The starting design is a 63-residue helical minibinder that rests its second and fourth helices against the ribonuclease P protein component of Candidatus Wolfebacteria.

Target sequence: MLAKKYRLQIQNWLKNKNKRIISRRSDFFIIRMSANDLFFSRFGVIISAKVSKSAVKRNRIKRIIYDFIRLNKFNEIKGNDVAITVLPAIAKLDKNEIEKELKNVITFQHIFI

Starting binder: QSEFKELIENDPLFNFAFQIYVENNGGSASEAESFAKKMGDSEWAEAEKFVLDLVAQLEADDQ

Structure prediction before any mutation:
Amino acid sequence: MLAKKYRLQIQNWLKNKNKRIISRRSDFFIIRMSANDLFFSRFGVIISAKVSKSAVKRNRIKRIIYDFIRLNKFNEIKGNDVAITVLPAIAKLDKNEIEKELKNVITFQHIFI
Amino acid sequence: QSEFKELIENDPLFNFAFQIYVENNGGSASEAESFAKKMGDSEWAEAEKFVLDLVAQLEADDQ
């Protein structure tokens, strides 16, 4: 599970009107990124009832994503605040497929260079 | 009239949550206003429930 210091607080993040947001999308995620002045990156996962009405399932998907970020050390890359929106199509995917698709969208965007 | 539509326009968290609603329904955040103009009463009721739930979730996560 990703530690709290690496979790992006979305309401606070939205208060900075001057930040520049870069967006990338796939069938399963929309990734919004902005620069921060930290030596690490922060991640927020946004998942709605449209993905699943089950809070248990939504929390499970959230844990899969946060654990993937931690295990691949994406939070240790400096300078990024990242908001990950989960789209309803994710409901068709198992854990391995979720991880594969997340890796594709993160790597393809070059957000960590 | 809807107080909800005013919140979307004026509150950053409600605006963001509505962008997520649009994205979850096949639209683009950059086209959210155009998407909204095509929404009927049932879509607006669905959007209000979606956005209120998501706003509450995001506020709780920031605790």
């Amino acid at each position: 599970m990703l530690a709290k210091k690496y979790r992006l607080q979305i309401q606070n993040w939205l208060k900075n009107k001057n930040k520049r947001i870069i967006s990338r999308r796939s069938d399963f995620f929309i990734i919004r990124m902005s620069a921060n002045d930290l030596f690490f990156s922060r991640f927020g996962v946004i998942i709605s009832a449209k993905v699943s009405k089950s809070a248990v399932k939504r929390n499970r998907i959230k844990r899969i994503i946060y654990d993937f970020i931690r295990l691949n050390k994406f939070n240790e890359i400096k300078g990024n605040d990242v908001a990950i929106t989960v789209l309803p199509a994710i409901a068709k995917l198992d854990k391995n497929e979720i991880e594969k698709e997340l890796k594709n969208v993160i790597t393809f965007q070059h957000i960590f260079i | 009239q809807s107080e909800f539509k005013e919140l979307i326009e004026n509150d950053p968290l409600f605006n963001f949550a509505f962008q997520i609603y649009v994205e979850n329904n096949g639209g683009s955040a950059s086209e959210a206003e155009s998407f909204a103009k095509k929404m009927g009463d049932s879509e607006w009721a669905e959007a209000e429930k979606f956005v209120l739930d998501l706003v509450a979730q995001l506020e709780a996560d920031d605790q």

All structures and outcomes here are computed rather than measured, so real binding may differ.

On binder helix 2, F16 sits among target I10, W13, L14, R32 and I46. Binder L13 leans on target Q11, I20 on T85 and N24 on P88, while N25 hydrogen-bonds to K50. Binder E23 lies against target I30 and forms a salt bridge with R32.

On helix 4, binder F50, L54 and L58 meet target S48, I46 and I10 respectively, and Q57 hydrogen-bonds to the backbone of I47. Binder D61 pairs with target K62, and D62 engages the stretch from Q9 to Q11. Each step mutates the parent, meaning the best design so far.

## Step 1: L58A

The predicted effect of L58A on binding is negative. In the parent, this helix 4 leucine rests on target I10, and with alanine the binder can no longer be placed confidently. A lone methyl group probably falls short of that hydrophobic partner. L58 stays.

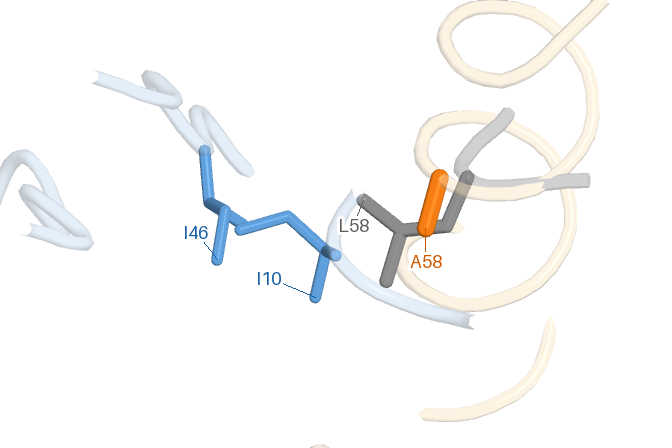
L58A beside target I10 and I46, with the old side chain in gray, the new one in orange and target residues in blue. Throughout, dashed lines are the polar contacts of just the one model drawn; the discussion ignores those that don't recur across predictions.

## Step 2: D61K/D62L

According to the prediction, D61K/D62L binds far worse than the parent, and its position on the target is uncertain. Lysine puts a positive charge where binder D61 pairs with target K62. Leucine removes the D62 carboxylate, which hydrogen-bonds to the backbone of target I10 and Q11. Either change could be responsible, and both aspartates are retained.

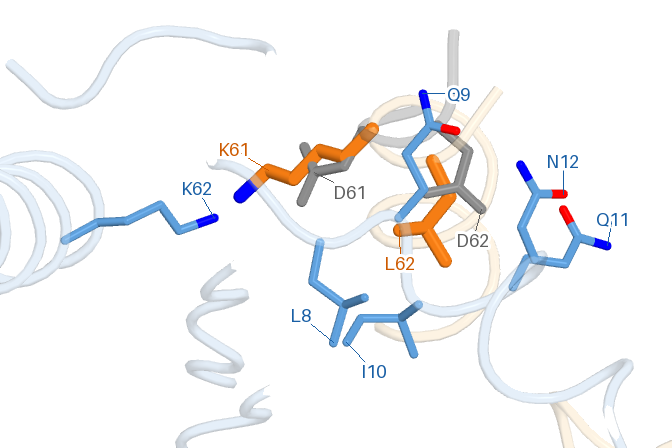
D61K/D62L laid onto the parent's pose, with target L8 through N12 and K62.

## Step 3: L13Q/I20E

Bottom line on L13Q/I20E: much poorer predicted binding. The parent uses these hydrophobic helix 2 residues to cover target Q11 and T85, and the variant finds no reliable pose. Burying polar groups, particularly a charged glutamate, is plausibly costly, though the two effects cannot be separated. Neither mutation is kept.

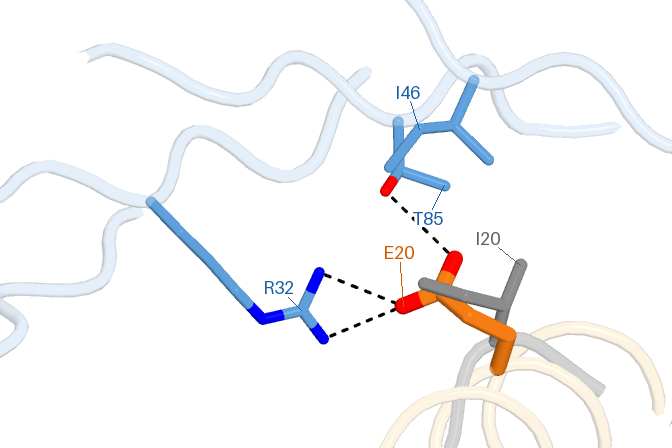
I20E with target R32, I46 and T85.

## Step 4: E23W

E23W is expected to leave the binder far less able to bind the target. The glutamate lies against target I30 while pairing with R32. Tryptophan offers more surface but no charge, and no dependable complex emerges. The missing salt bridge, the added bulk or both could account for that. The parent stands.

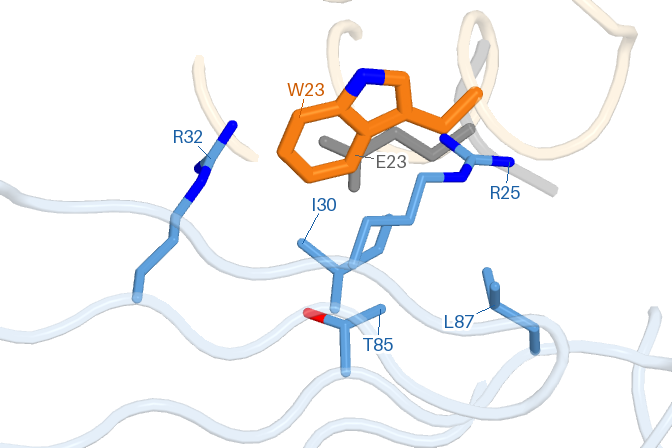
E23W among target R25, I30, R32, T85 and L87.

## Step 5: F16Y/N24M/Q63E

The computed effect of F16Y/N24M/Q63E on binding is negative. Binder Y16 keeps the phenylalanine's neighbours, M24 shifts from target P88 to L87, and the terminal residue grazes target N59 instead of K4.

Elsewhere, binder P12 reaches target L14, Q19 hydrogen-bonds to R32, and E23 gains a backbone hydrogen bond to R25. However, binder Q57 lets go of target I47, and D62 of Q9. A hydroxyl may be unwelcome in the largely hydrophobic site around position 16, but no mutation can be singled out. All three are dropped.

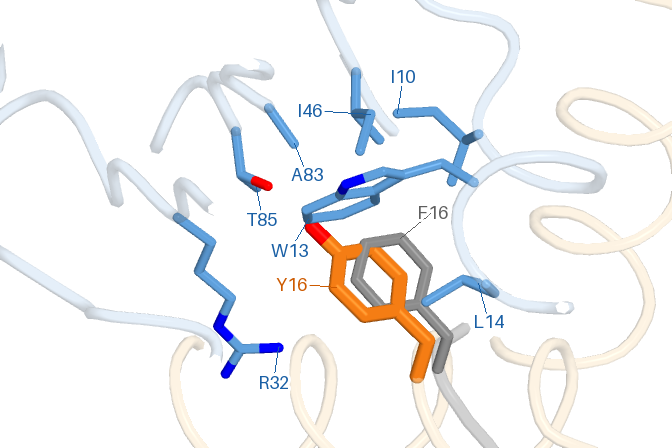
F16Y with target I10, W13, L14, R32, I46, A83 and T85.

## Step 6: F16A/N24F/D53P

The prediction has F16A/N24F/D53P binding worse than the parent, with no trustworthy pose to inspect. Alanine removes the ring that sits by target W13 and its neighbours, and phenylalanine adds bulk beside target P88. Binder D53 only brushes target A49, but a proline there could distort helix 4. Any of these might contribute, and none carries forward.

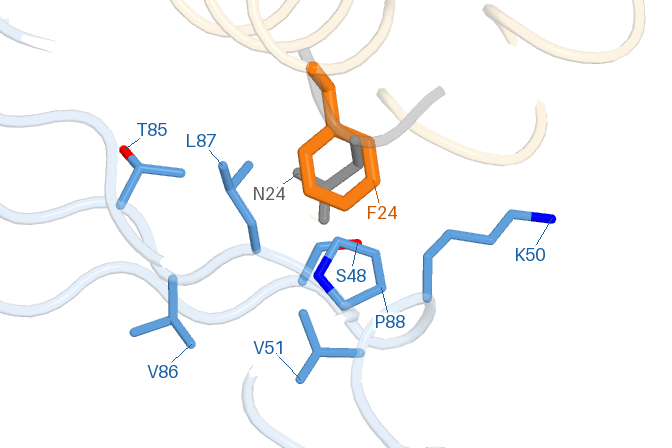
N24F near target S48, K50, V51 and T85 through P88.

## Step 7: I20L

For I20L, the bottom line is poorer modelled binding. Both isomers rest against target T85, so the contacts do not explain the difference. Moving the branch one carbon outward may fit this surface less snugly, even though hydrophobicity hardly changes. Isoleucine stays.

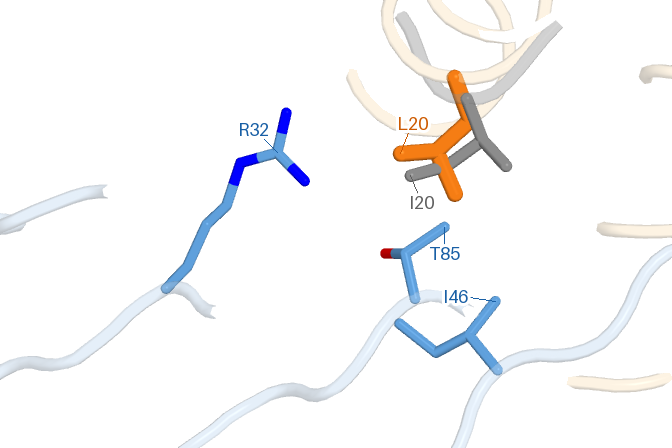
I20L beside target R32, I46 and T85.

## Step 8: F16V/I20M

F16V/I20M is predicted to leave the binder much less able to bind. Valine is probably too short to span the target patch that F16 covers, and methionine replaces a compact, branched contact on target T85 with a flexible chain. The variant has no well-defined placement, and the blame cannot be divided. Both mutations are discarded.

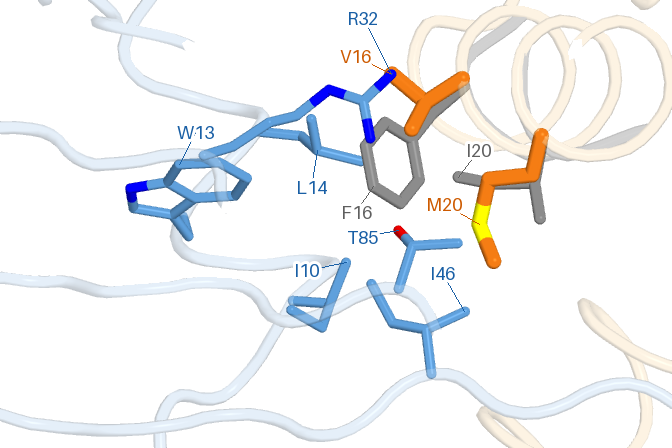
F16V/I20M laid onto the parent's pose, with target I10, W13, L14, R32, I46 and T85.

## Step 9: E23A

The modelled effect of E23A on binding is strongly negative. Alanine cannot pair with target R32 and offers little to I30, and the docking becomes uncertain. Since a small residue fares badly just as tryptophan does, crowding alone is an unlikely explanation. The glutamate itself seems to matter, and it remains.

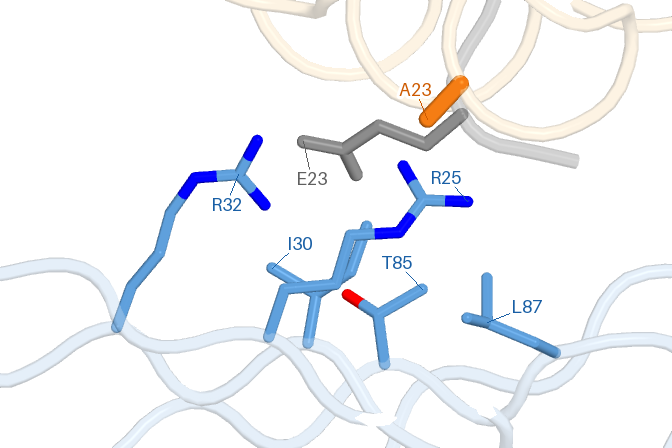
E23A with target R25, I30, R32, T85 and L87.

## Step 10: F16N

According to the prediction, F16N binds far worse than the parent. A small polar amide replaces the ring lying against target I10, W13, L14, R32 and I46, and no convincing pose remains. Position 16 changes alone here, which supports reading F16 as a hydrophobic anchor. The parent keeps it.

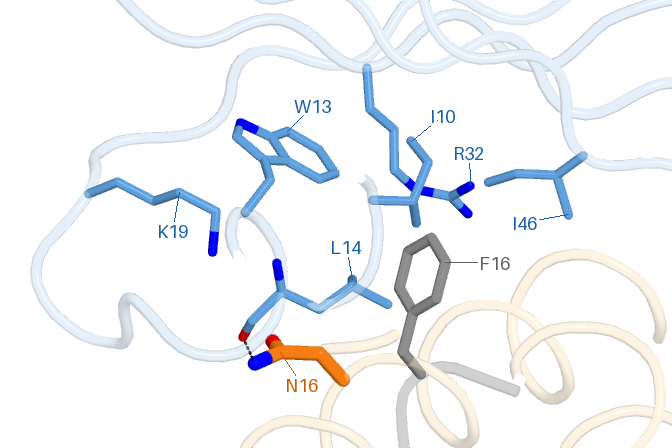
F16N among target I10, W13, L14, K19, R32 and I46.

## Step 11: E23K

Bottom line on E23K: much poorer computed binding. Lysine has an aliphatic stem that could in principle lie on target I30, but it would present a positive charge to R32. The binder cannot be positioned reliably, consistent with a need for an acid here. The mutation is set aside.

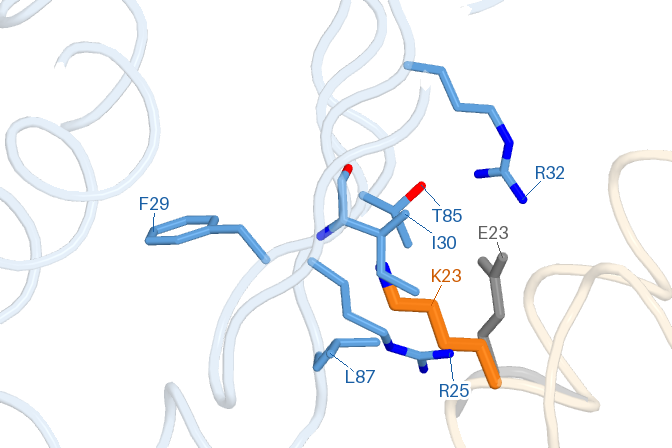
E23K laid onto the parent's pose, with target R25, F29, I30, R32, T85 and L87.

## Step 12: E6R/G27F

E6R/G27F is expected to leave the binder better able to bind the target. Position 6, on helix 1, has no persistent target contact before or after. In the loop following helix 2, G27 only skims target R25, whereas F27 makes a backbone hydrogen bond to it. Binder N24 also gains a hydrogen bond to target S48 and packing against K50, while Q57 loses its bond to the I47 backbone.

Because F27 bonds through its backbone, the benefit may come from restraining a flexible glycine loop, although an indirect contribution from R6 remains possible. This variant becomes the parent.

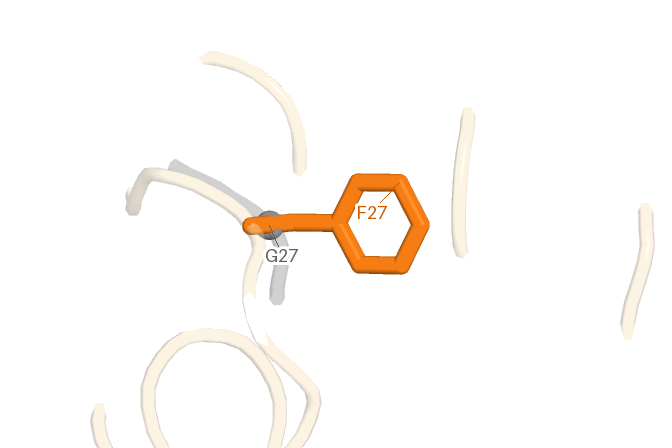
G27F, with no target residue near enough to be drawn.

## Step 13: E23I

The predicted effect of E23I on binding is strongly negative against the new parent. Isoleucine might suit target I30, but it cannot form the salt bridge to R32, and the pose is again unresolved. Aromatic, small, basic and aliphatic replacements all fare badly, which points to the missing carboxylate. E23 is retained.

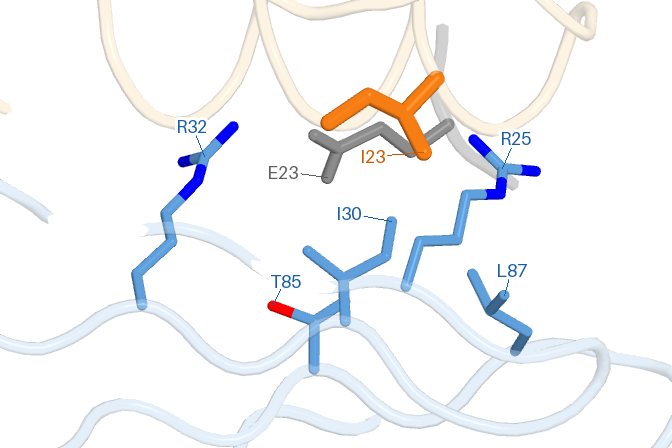
E23I beside target R25, I30, R32, T85 and L87.

## Step 14: L58I

The prediction has L58I binding better than the parent. Isoleucine keeps the contact with target I10. Nearby, binder D62 trades packing on target Q11 and a hydrogen bond to the N12 backbone for a new hydrogen bond to Q11. Binder N24 exchanges its packing on target K50 for a backbone hydrogen bond.

Taken with L58A, this suggests that the site needs hydrophobic bulk, with the branching perhaps adjusting how the helix end sits. I58 joins R6 and F27 in the parent.

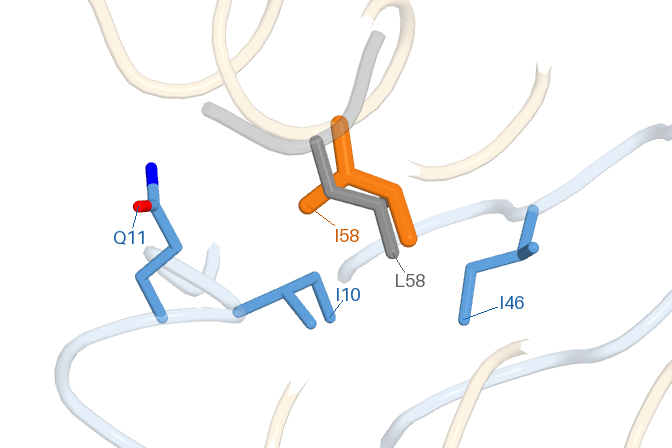
L58I with target I10, Q11 and I46.

## Step 15: Q19E/N24V/E59K

For Q19E/N24V/E59K, the bottom line is improved predicted binding. Binder Q19 scarcely reaches target R32, but E19 forms a salt bridge with it, joining E23. V24 gives up the asparagine's hydrogen bonds to target S48 and K50 and nestles against K50 and P88. On helix 4, K59 lies along target Q11, which E59 only grazes.

Better charge pairing and added packing are both plausible causes, and this step does not separate them. All three mutations carry forward.

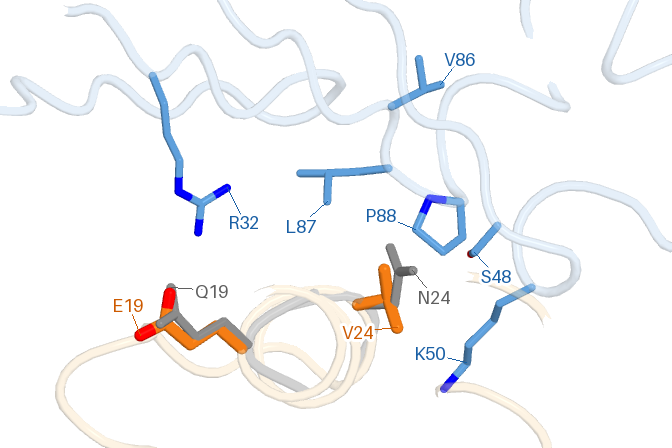
Q19E/N24V with target R32, S48, K50 and V86 through P88.

## Step 16: V24W

V24W is computed to leave the binder less able to bind the target. Tryptophan keeps target K50 and P88 and reaches V51, while binder E46 gains a salt bridge to K50 and binder F50 packs against that same lysine. Yet binder E19 loses its salt bridge to target R32, N25 its hydrogen bond to K50, and F27 its backbone bond to R25. The large ring may displace helix 2 and the following loop, costing more than it adds locally. V24 stays.

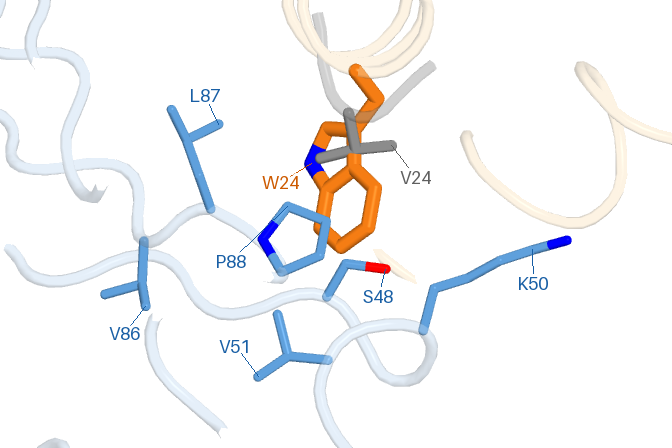
V24W near target S48, K50, V51 and V86 through P88.

## The final design

The best design comes from step 15 and carries E6R/Q19E/N24V/G27F/L58I/E59K. It is predicted to bind far better than the start, with a confidently modelled interface.

Final binder: QSEFKRLIENDPLFNFAFEIYVEVNGFSASEAESFAKKMGDSEWAEAEKFVLDLVAQIKADDQ

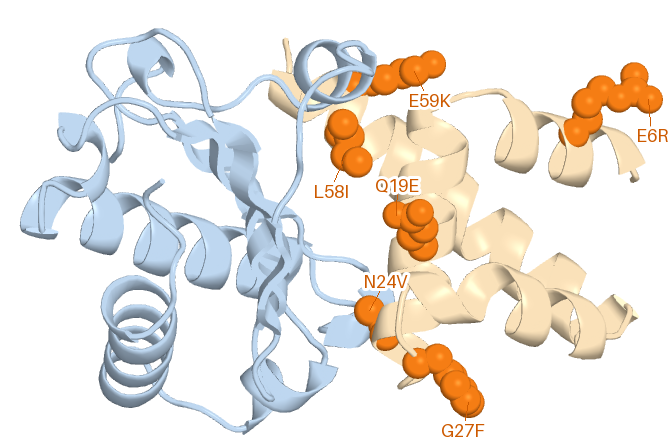
The whole final complex, with the target in pale blue, the binder in pale orange and side chains that differ from the start as orange spheres.

## What this target wants

On binder helix 2, the predictions favor phenylalanine at 16 against target I10, W13, L14, R32 and I46, and glutamate at 23 to pair with R32. At binder position 20 they prefer isoleucine, even over leucine, against target I46 and T85. They also favor E19, V24 and helix 4's K59 as a set, and the loop residue F27 together with R6.

On helix 4, they favor isoleucine at 58 against target I10. Binder D61 and D62, tested only together, are best left acidic, facing target K62 and the backbone of I10 and Q11.

The predictions argue against a small polar residue at binder position 16, losing the acid at 23, trimming 58 to alanine, or putting a large ring at 24, where extra local packing appears to come at the expense of polar contacts nearby.